Designing a minibinder against the edge strand of a LysR substrate-binding domain

The target is a LysR substrate-binding domain-containing protein, and the binder is a 73-residue minibinder. The site poses a mixed problem. An exposed target strand, residues 15 to 21, offers backbone for a binder strand to pair with. Beside it lie nonpolar side chains (Met1, Leu5, Val17, Ile18), and around these sit charges of both signs: Arg4, Arg13, Lys99 and Arg116 against Asp8, Asp15 and Asp72. A binder has to pair with the strand, cover the greasy part and match the charges at once.

Target sequence: MAQRLALDLCGGRADLVIGATNEPPSIPNLVWFELGVVEWVFAVSPRHPLAAIDAPLTREEIARHRAVVVADSARTTAGRAYGMLSGQPTLAVPSMRAKTLAQRDGLGVGWLPRHRVASLLARGDLIEKRTTDPREPNLLYVGWRSGVGDGEGRALQWWLEQLRQPRLARRLVQGTDTFA
Starting binder sequence: DDDLRIRKRLEFEPKSDNGQYFIIIKFDDDGKRVRIEKFDSNGNLLETVILDVDGDLVITVNDDGTVVILEVD

A model of the two together, with the target as the first chain:
């Protein structure tokens, strides 16, 4: 992923990348600015059997329960959604919102972006669980070529000024809590 | 600021359990044409948008995570 984006920037197919994740390459004349962080939580209904376990959940414990997965996640390079375990029963849903609602309603378990479910966690409609194998946060970046001084230079600089605004950057990375 | 015109509404939401999507932008014709390509976290192209722009663009993100590209005259 990051190598392809660097090639697009160097080759001129792109002037700006927004939302690149993980491991930006260190290449001369490419500049990367950290836009923000997406944190993940493993979330279950308060009535789900896993809610009652006080210790960090093991992979074996999680694998006994249905995972909720977004339907297009199986089209990943690895062929599986993150956190999906071998032999685990699944419920496929069309969106991250549907996944959140299914997990709130006790139909399954899985990882959700913290920023989208903060109010549900605060109200206790979802319970955050620790796991023995926690999910690392996603680091998100903006990338561009330094020293590009053509007619698009003014347009590029204007976009960079917008993206460096903390409020806009935060909304881009963290979205909103639609359940507040 | 009252002269803002909506040129494009991009809906950004995590489309997969594997992460958020990203966009690339190419400026053409002295910045008067903007090509925007949206990809899922695995690099699959989801959408291509071409905008002809007379003024400056503003990016804002709505509460539901959608991105709105506005033109300021």
């Amino acid at each position: 992923m990051a190598q392809r984006l660097a090639l697009d920037l160097c080759g001129g197919r792109a002037d700006l990348v927004i939302g690149a994740t993980n491991e930006p390459p260190s290449i001369p004349n490419l500049v990367w600015f950290e836009l923000g962080v997406v944190e993940w939580v493993f979330a279950v209904s308060p009535r789900h059997p896993l809610a009652a376990i006080d210790a960090p959940l093991t992979r074996e414990e999680i694998a006994r329960h249905r995972a909720v997965v977004v339907a297009d996640s199986a089209r990943t390079t690895a062929g599986r959604a993150y956190g999906m375990l071998s032999g685990q029963p699944t419920l496929a849903v069309p969106s991250m919102r549907a996944k959140t609602l299914a997990q709130r309603d006790g139909l399954g378990v899985g990882w959700l972006p913290r920023h989208r479910v903060a109010s549900l966690l605060a109200r206790g409609d979802l319970i955050e669980k620790r796991t023995t194998d926690p999910r690392e946060p996603n680091l998100l970046y903006v990338g561009w070529r330094s020293g590009v001084g053509d007619g698009e230079g003014r347009a590029l600089q204007w976009w960079l000024e917008q993206l460096r605004q903390p409020r806009l950057a935060r909304r881009l990375v963290q979205g909103t809590d639609t359940f507040a | 600021d009252d002269d803002l015109r909506i040129r494009k509404r991009l809906e950004f939401e995590p489309k997969s359990d594997n992460g958020q999507y990203f966009i690339i932008i190419k400026f053409d014709d002295d910045g008067k044409r903007v090509r925007i390509e949206k990809f899922d976290s695995n690099g699959n192209l989801l959408e291509t948008v071409i905008l002809d722009v007379d003024g400056d663009l503003v990016i804002t993100v709505n509460d539901d995570g959608t991105v709105v590209i506005l033109e300021v005259d």

Every structure and every verdict below is computed by a prediction model; none comes from a laboratory measurement. Each step tests its mutations on the template, the best design so far, and a variant becomes the new template only if it is predicted to be better.

Step 1. The mutations are Ser16 to Asn and Asp63 to Pro, both in binder loops. Ser16 rests on the target's Ser73, while Asp63 has no steady contact. Our model suggests that the pair enhances recognition of the target, and both mutations are carried forward. Asn16 now lightly touches the target's Val70 and Asp72, and Pro63 reaches His115, Val173, Gln174 and Gly175. A likely contribution is the exchange of a charged side chain for a nonpolar ring that can lie against this surface, though the two changes are not separated.

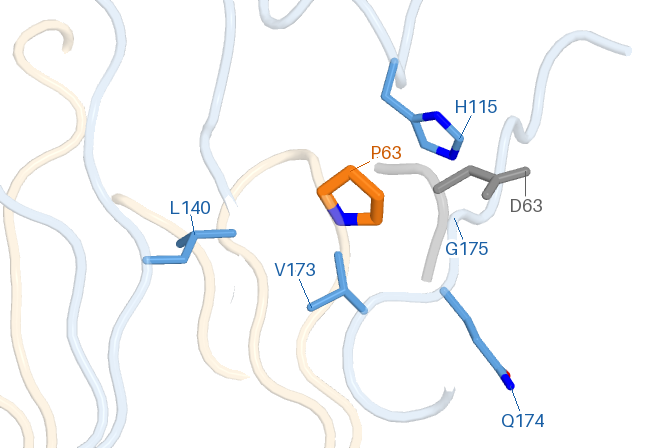
Close-up of Asp63 to Pro, with the old side chain gray, the new one orange, and the target's His115, Leu140, Val173, Gln174 and Gly175 blue. Only one of the repeated predictions is pictured each time, with dashes for its possible hydrogen bonds; the discussion ignores those that don't recur across predictions.

Step 2. The mutations are Leu4 to Arg, in a loop away from the target, and Ile23 to Leu, on the binder's second strand. Ile23 pairs backbone to backbone with the target's Ile18 and also packs against it. Against the template, the double mutant is predicted to be a better binder, and both mutations are carried forward. Arg4 still touches nothing steadily, and Leu23 keeps the backbone pairing. Nearby, Ile24 gains the target's Leu5, but Phe27 loses Leu156 and Glu37 loses its salt bridge with Arg13. The contacts do not clearly explain the gain.

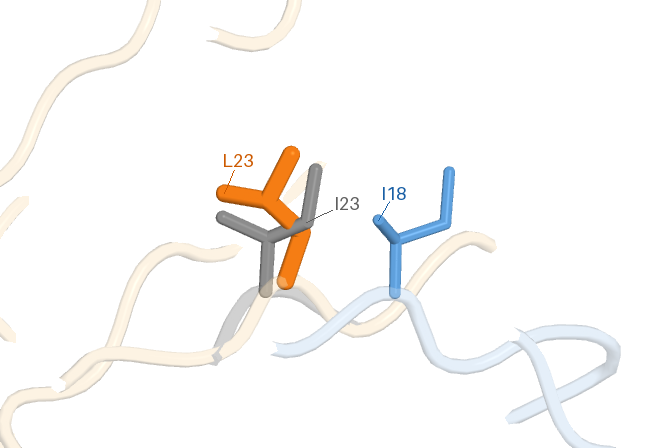
Close-up of Ile23 to Leu beside the target's Ile18.

Step 3. The mutations are Leu10 to His, on the first strand without steady target contact, and Lys15 to Thr, in a loop where the lysine lies against the target's Asp72. The binding of this variant is predicted to be far weaker than that of the template, which stays as it was. His10 gains no steady contact, and Thr15 only grazes Trp40 and Met96. The pose shifts, and Asn18 and Gly19 lose their backbone hydrogen bonds to Asn138. Losing a positive charge near Asp72 may contribute.

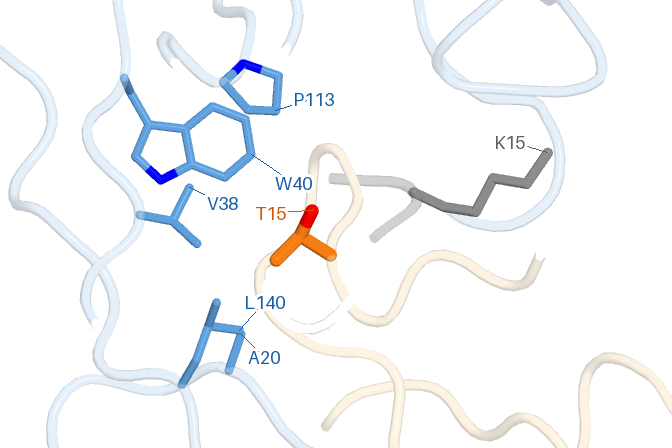
Close-up of Lys15 to Thr with the target's Ala20, Val38, Trp40, Pro113 and Leu140.

Step 4. Leu10 to His is tested again, now with Phe22 to Tyr. Phe22, on the second strand, packs on the target's Met1, Leu5 and Val17. Relative to the template, the pair is predicted to weaken the association with the target greatly, so neither mutation is kept. Tyr22 still covers Met1 and Leu5, with Gly19 in place of Val17, while Lys26 loses its packing on Arg13. The added hydroxyl is polar and may sit poorly in such a nonpolar patch, but His10 could share the blame.

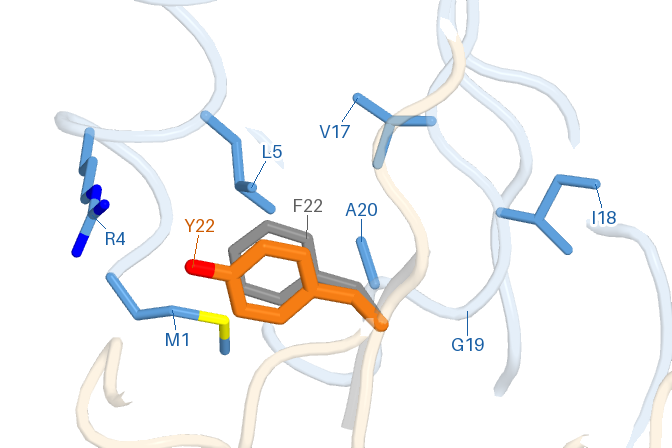
Close-up of Phe22 to Tyr with the target's Met1, Arg4, Leu5, Val17, Ile18, Gly19 and Ala20.

Step 5. The mutations are Arg35 to Asn and Phe39 to Tyr, both on the third strand. The Arg35 side chain hydrogen-bonds to the backbone of the target's Arg13, and Phe39 packs on Arg4. The effect on binding is predicted to be detrimental, and the template is retained. Asn35 has no steady contact, whereas Tyr39 forms a hydrogen bond with Arg13. The pose also shifts, costing Asn18 and Gly19 their backbone hydrogen bonds. Asparagine is shorter than arginine, which probably explains the contact lost at position 35.

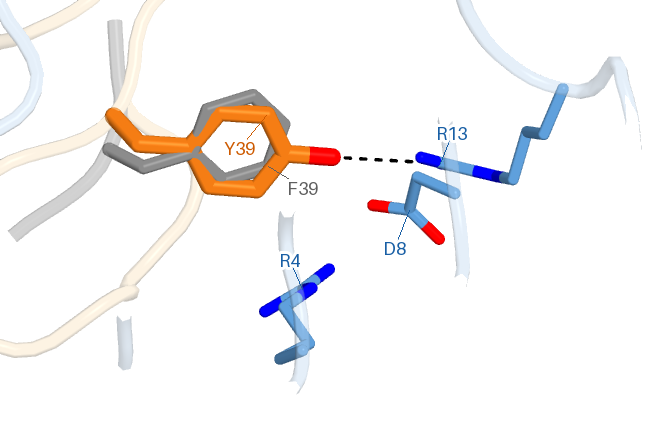
Close-up of Phe39 to Tyr with the target's Arg4, Asp8 and Arg13.

Step 6. Lys15 to Thr returns, paired with Tyr21 to Phe. Lys15 lies against Asp72, and Tyr21, on the second strand, pairs with and packs on the target's Ala20. Our model suggests that this combination severely hinders recognition of the target; the template does not change. Phe21 keeps both contacts with Ala20, but Thr15 merely brushes Val70. The loss of the lysine's charge near Asp72 is again a plausible factor, while the listed contacts show no cost from removing the tyrosine hydroxyl.

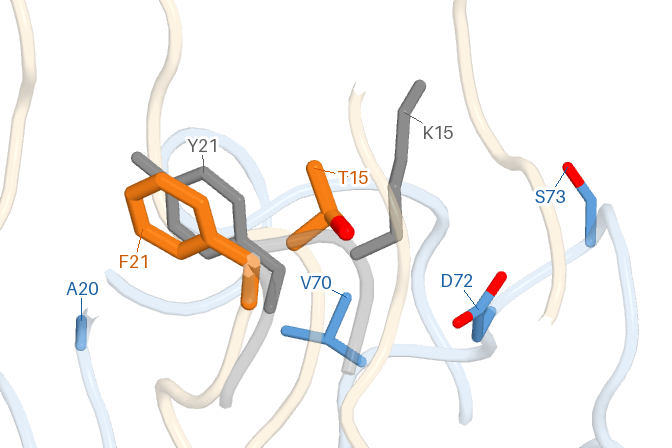
Close-up of Tyr21 to Phe and Lys15 to Thr with the target's Ala20, Val70, Asp72 and Ser73.

Step 7. Here Tyr21 to Phe is combined with Phe22 to Tyr, so the hydroxyl in effect moves one position along the strand. Tyr21 pairs with Ala20; Phe22 covers Met1, Leu5 and Val17. Against the template, the double mutant is predicted to be a poorer binder, and neither change is carried forward. Phe21 keeps its contacts, but Tyr22 no longer packs on Leu5. A polar hydroxyl among nonpolar neighbors may be the reason.

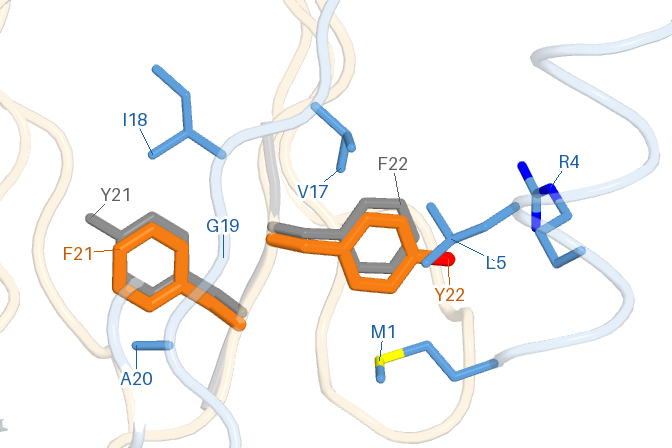
Close-up of Phe22 to Tyr and Tyr21 to Phe with the target's Met1, Arg4, Leu5, Val17, Ile18, Gly19 and Ala20.

Step 8. The mutations are Lys26 to His and Pro63 to Leu. Lys26 forms a salt bridge with the target's Asp15, hydrogen-bonds to the backbone of Gly12 and packs on Arg13; Pro63 packs on His115. This variant's binding is predicted to be much weaker than the template's, and the template stands. His26 makes only faint contact with Arg13, Ala14 and Asp15, Leu63 touches nothing steadily, and the pose shifts. Histidine is shorter than lysine and often uncharged, so it probably replaces the salt bridge poorly.

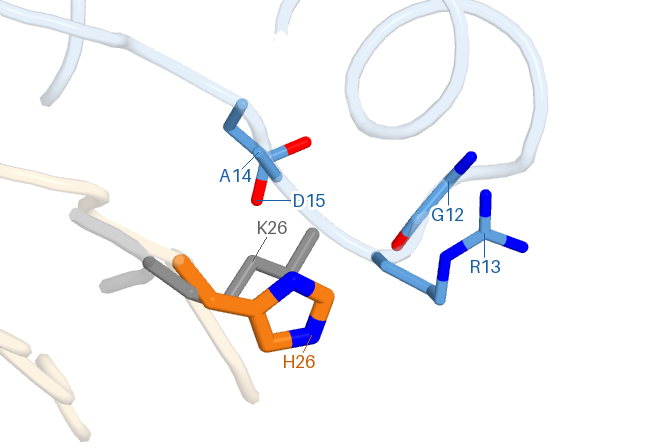
Close-up of Lys26 to His with the target's Gly12, Arg13, Ala14 and Asp15.

Step 9. The mutations are Asp40 to Glu, in a loop without steady contact, and Gly65 to Glu, on the sixth strand, where the glycine lightly touches Val38 and Leu140. Relative to the template, the pair is predicted to weaken the association with the target sharply, and both are dropped. Glu65 forms new salt bridges with the target's Arg167 and Arg171, as its charge would allow. But the pose shifts, Asp64 loses its salt bridge with Arg116, and Pro63 loses His115. The new attraction may not repay those losses.

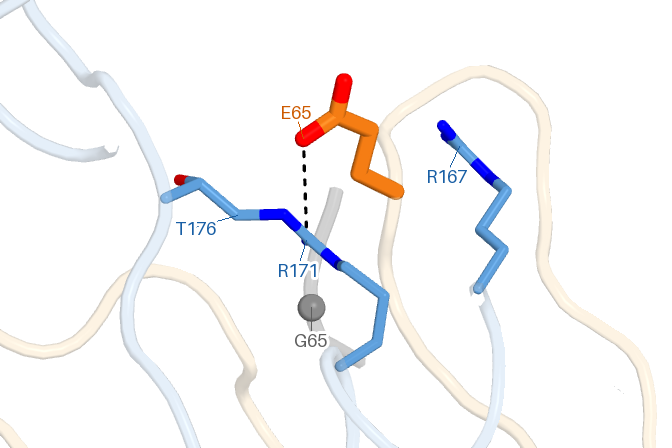
Close-up of Gly65 to Glu with the target's Arg167, Arg171 and Thr176.

Step 10. The mutations are Asn18 to Ala and Phe27 to Leu. The backbone of Asn18 hydrogen-bonds to the target's Arg135 and Asn138, and that of Phe27 to Asp15, on which Phe27 also packs. The effect on binding is predicted to be strongly detrimental, leaving the template in place. Leu27 keeps its Asp15 contacts and adds Ala155, Leu156 and Trp159, yet Ala18 only grazes Tyr82. The pose shifts, and the Glu13 salt bridge with Arg116 disappears. Extra nonpolar contact at one end seems not to offset polar contacts lost elsewhere.

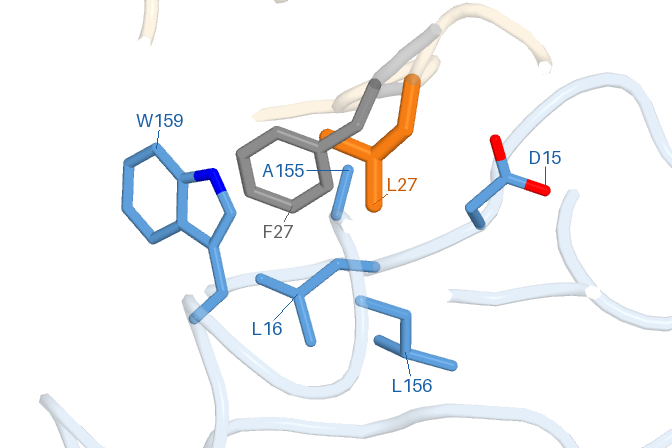
Close-up of Phe27 to Leu with the target's Asp15, Leu16, Ala155, Leu156 and Trp159.

Step 11. The mutations are Leu23 to Ala and Arg35 to Phe. Leu23 pairs with the backbone of Ile18, and Arg35 hydrogen-bonds to the backbone of Arg13. Our model suggests that the pair badly hinders recognition of the target, and the template is unchanged. Ala23 keeps the pairing, but Phe35 has no steady contact. In the shifted pose, Ile24 loses Leu5 and Lys26 loses Arg13. Phenylalanine cannot supply a side-chain hydrogen bond, a probable part of the cost; alanine's small size may add to it.

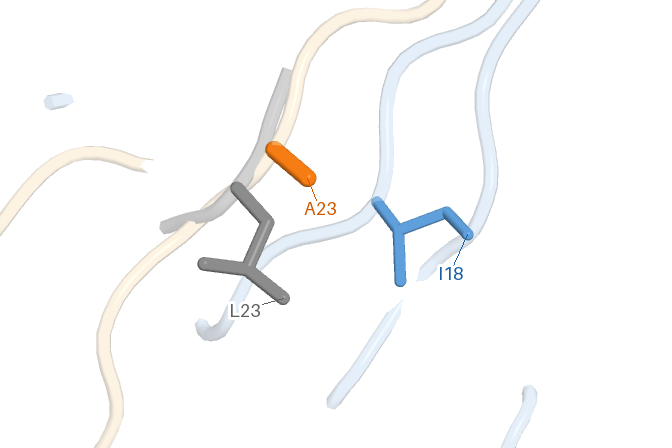
Close-up of Leu23 to Ala beside the target's Ile18.

Step 12. The mutations are Asn44 to Gln, in a loop without steady target contact, and Gly65 to Ala, where the glycine touches Val38 and Leu140 only lightly. Against the template, the double mutant is predicted to be a far poorer binder, so neither is retained. Gln44 remains without contact and Ala65 grazes Arg171 and Thr176. The pose shifts, and salt bridges from Glu13 to Arg116 and Asp17 to Lys99 are lost. Even a small side chain at position 65 may disturb the fit, though the contacts do not prove it.

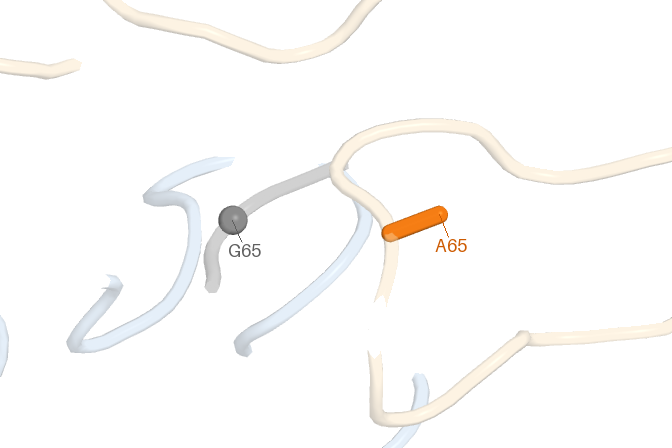
Close-up of Gly65 to Ala, with no target residue near enough to be drawn.

Step 13. The mutations are Gly19 to His and Arg35 to Asp. The backbone of Gly19 hydrogen-bonds to the target's Asn138, and the Arg35 side chain to the backbone of Arg13. This variant's binding is predicted to be weaker than that of the template, which is kept. His19 packs on Thr76 instead, Asp35 has no steady contact, and the pose shifts. Glu13 loses its salt bridge with Arg116. Histidine's bulk may crowd the turn where glycine fits, while aspartate is too short to stand in for arginine.

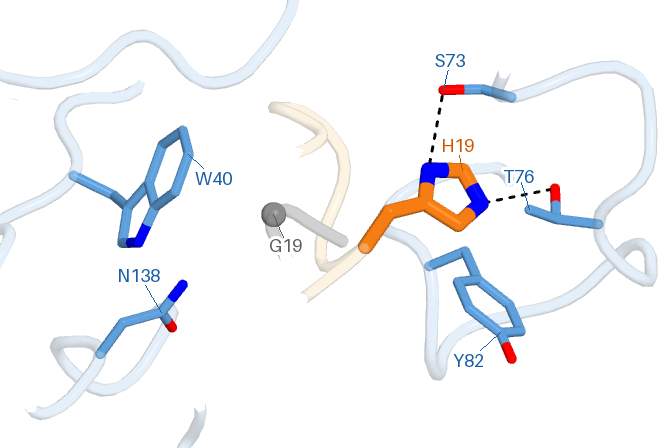
Close-up of Gly19 to His with the target's Trp40, Ser73, Thr76, Tyr82 and Asn138.

Step 14. The mutations are Asn16 to Asp and Ser41 to Ala, both in loops. Asn16 lightly touches Val70, Asp72 and Met96, and Ser41 lightly touches Met1. Relative to the template, the pair is predicted to weaken the association with the target heavily, and it is set aside. Ala41 packs more firmly on Met1, but Asp16 loses its contact with Asp72, and the shifted pose costs Phe39 its packing on Arg4. Repulsion between two negative charges, Asp16 and Asp72, is a reasonable suspicion.

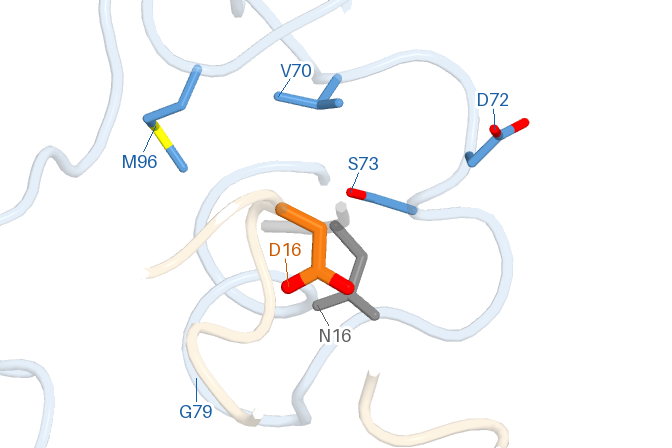
Close-up of Asn16 to Asp with the target's Val70, Asp72, Ser73, Gly79 and Met96.

Step 15. The mutations are Phe22 to Ile and Leu57 to Met. Phe22 packs on Met1, Leu5 and Val17, while Leu57, on the fifth strand, has no steady contact. The effect on binding is predicted to be detrimental, and the template remains. Ile22 holds only Met1, and Met57 grazes Trp158 and Trp159. The pose shifts. Isoleucine is nonpolar but smaller than phenylalanine, which probably explains the reduced coverage.

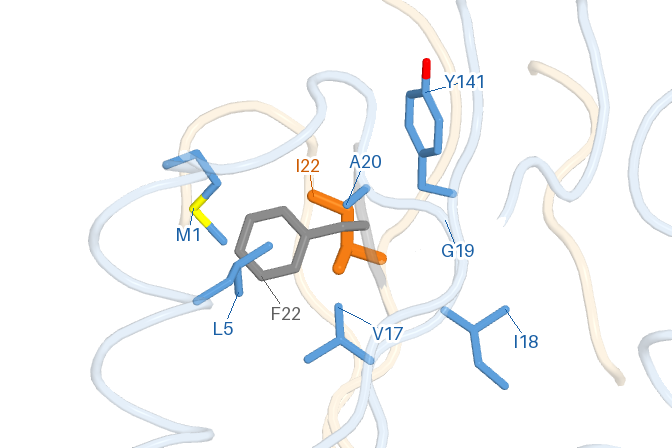
Close-up of Phe22 to Ile with the target's Met1, Leu5, Val17, Ile18, Gly19, Ala20 and Tyr141.

Step 16. The mutations are Glu13 to Asp and Tyr21 to Phe. Glu13 forms a salt bridge with the target's Arg116, and Tyr21 pairs with and packs on Ala20. Our model suggests that the pair strongly hinders recognition of the target, and the template is not replaced. Asp13 only grazes Arg116, and Phe21 loses its pairing with Ala20 as the pose shifts. Aspartate has the same charge but a shorter side chain, so it may not reach the arginine well.

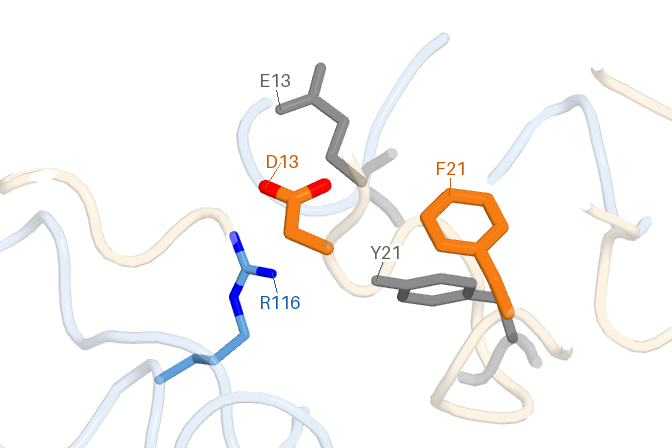
Close-up of Tyr21 to Phe and Glu13 to Asp with the target's Arg116.

The best design overall is therefore the template set in step 2, carrying Leu4 to Arg, Ser16 to Asn, Ile23 to Leu and Asp63 to Pro. It is predicted to be far better than the starting design, with a confidently modelled interface.

Final binder sequence: DDDRRIRKRLEFEPKNDNGQYFLIIKFDDDGKRVRIEKFDSNGNLLETVILDVDGDLVITVNPDGTVVILEVD

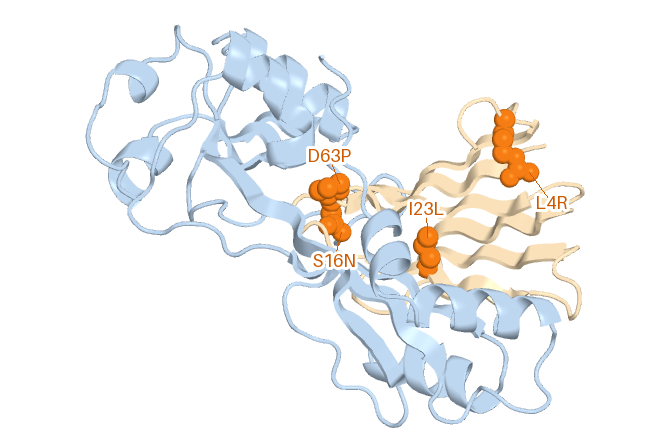
The whole final complex, with the target pale blue, the binder pale orange and the side chains that differ from the start shown as orange spheres.

What this target wants from a binder, as far as the predictions favor it, is a well-paired strand flanked by matched charges. Binder residues 21 to 27 carry the core. Position 22 favors phenylalanine: tyrosine and isoleucine both fare worse, always alongside another mutation. Position 23 favors leucine over alanine, again without isolation, and position 21 is best left as tyrosine, although the contacts do not say why.

Around that core, the predictions favor long charged side chains: Lys26 toward Asp15, Glu13 toward Arg116, and Arg35 toward the backbone of Arg13, where asparagine, phenylalanine and aspartate all lose the contact. Lys15 near Asp72 also looks worth keeping. Position 16 favors neutral asparagine over aspartate.

In the loops, Asn18 and Gly19 support backbone hydrogen bonds, and proline at 63 looks better than aspartate or leucine. Gly65 is best left without a side chain. The things to avoid are polar groups in the patch around Met1 and Leu5, shortened charged residues, and new contacts bought by shifting the pose. Since every step changes two residues, each of these lessons is a lead to test singly.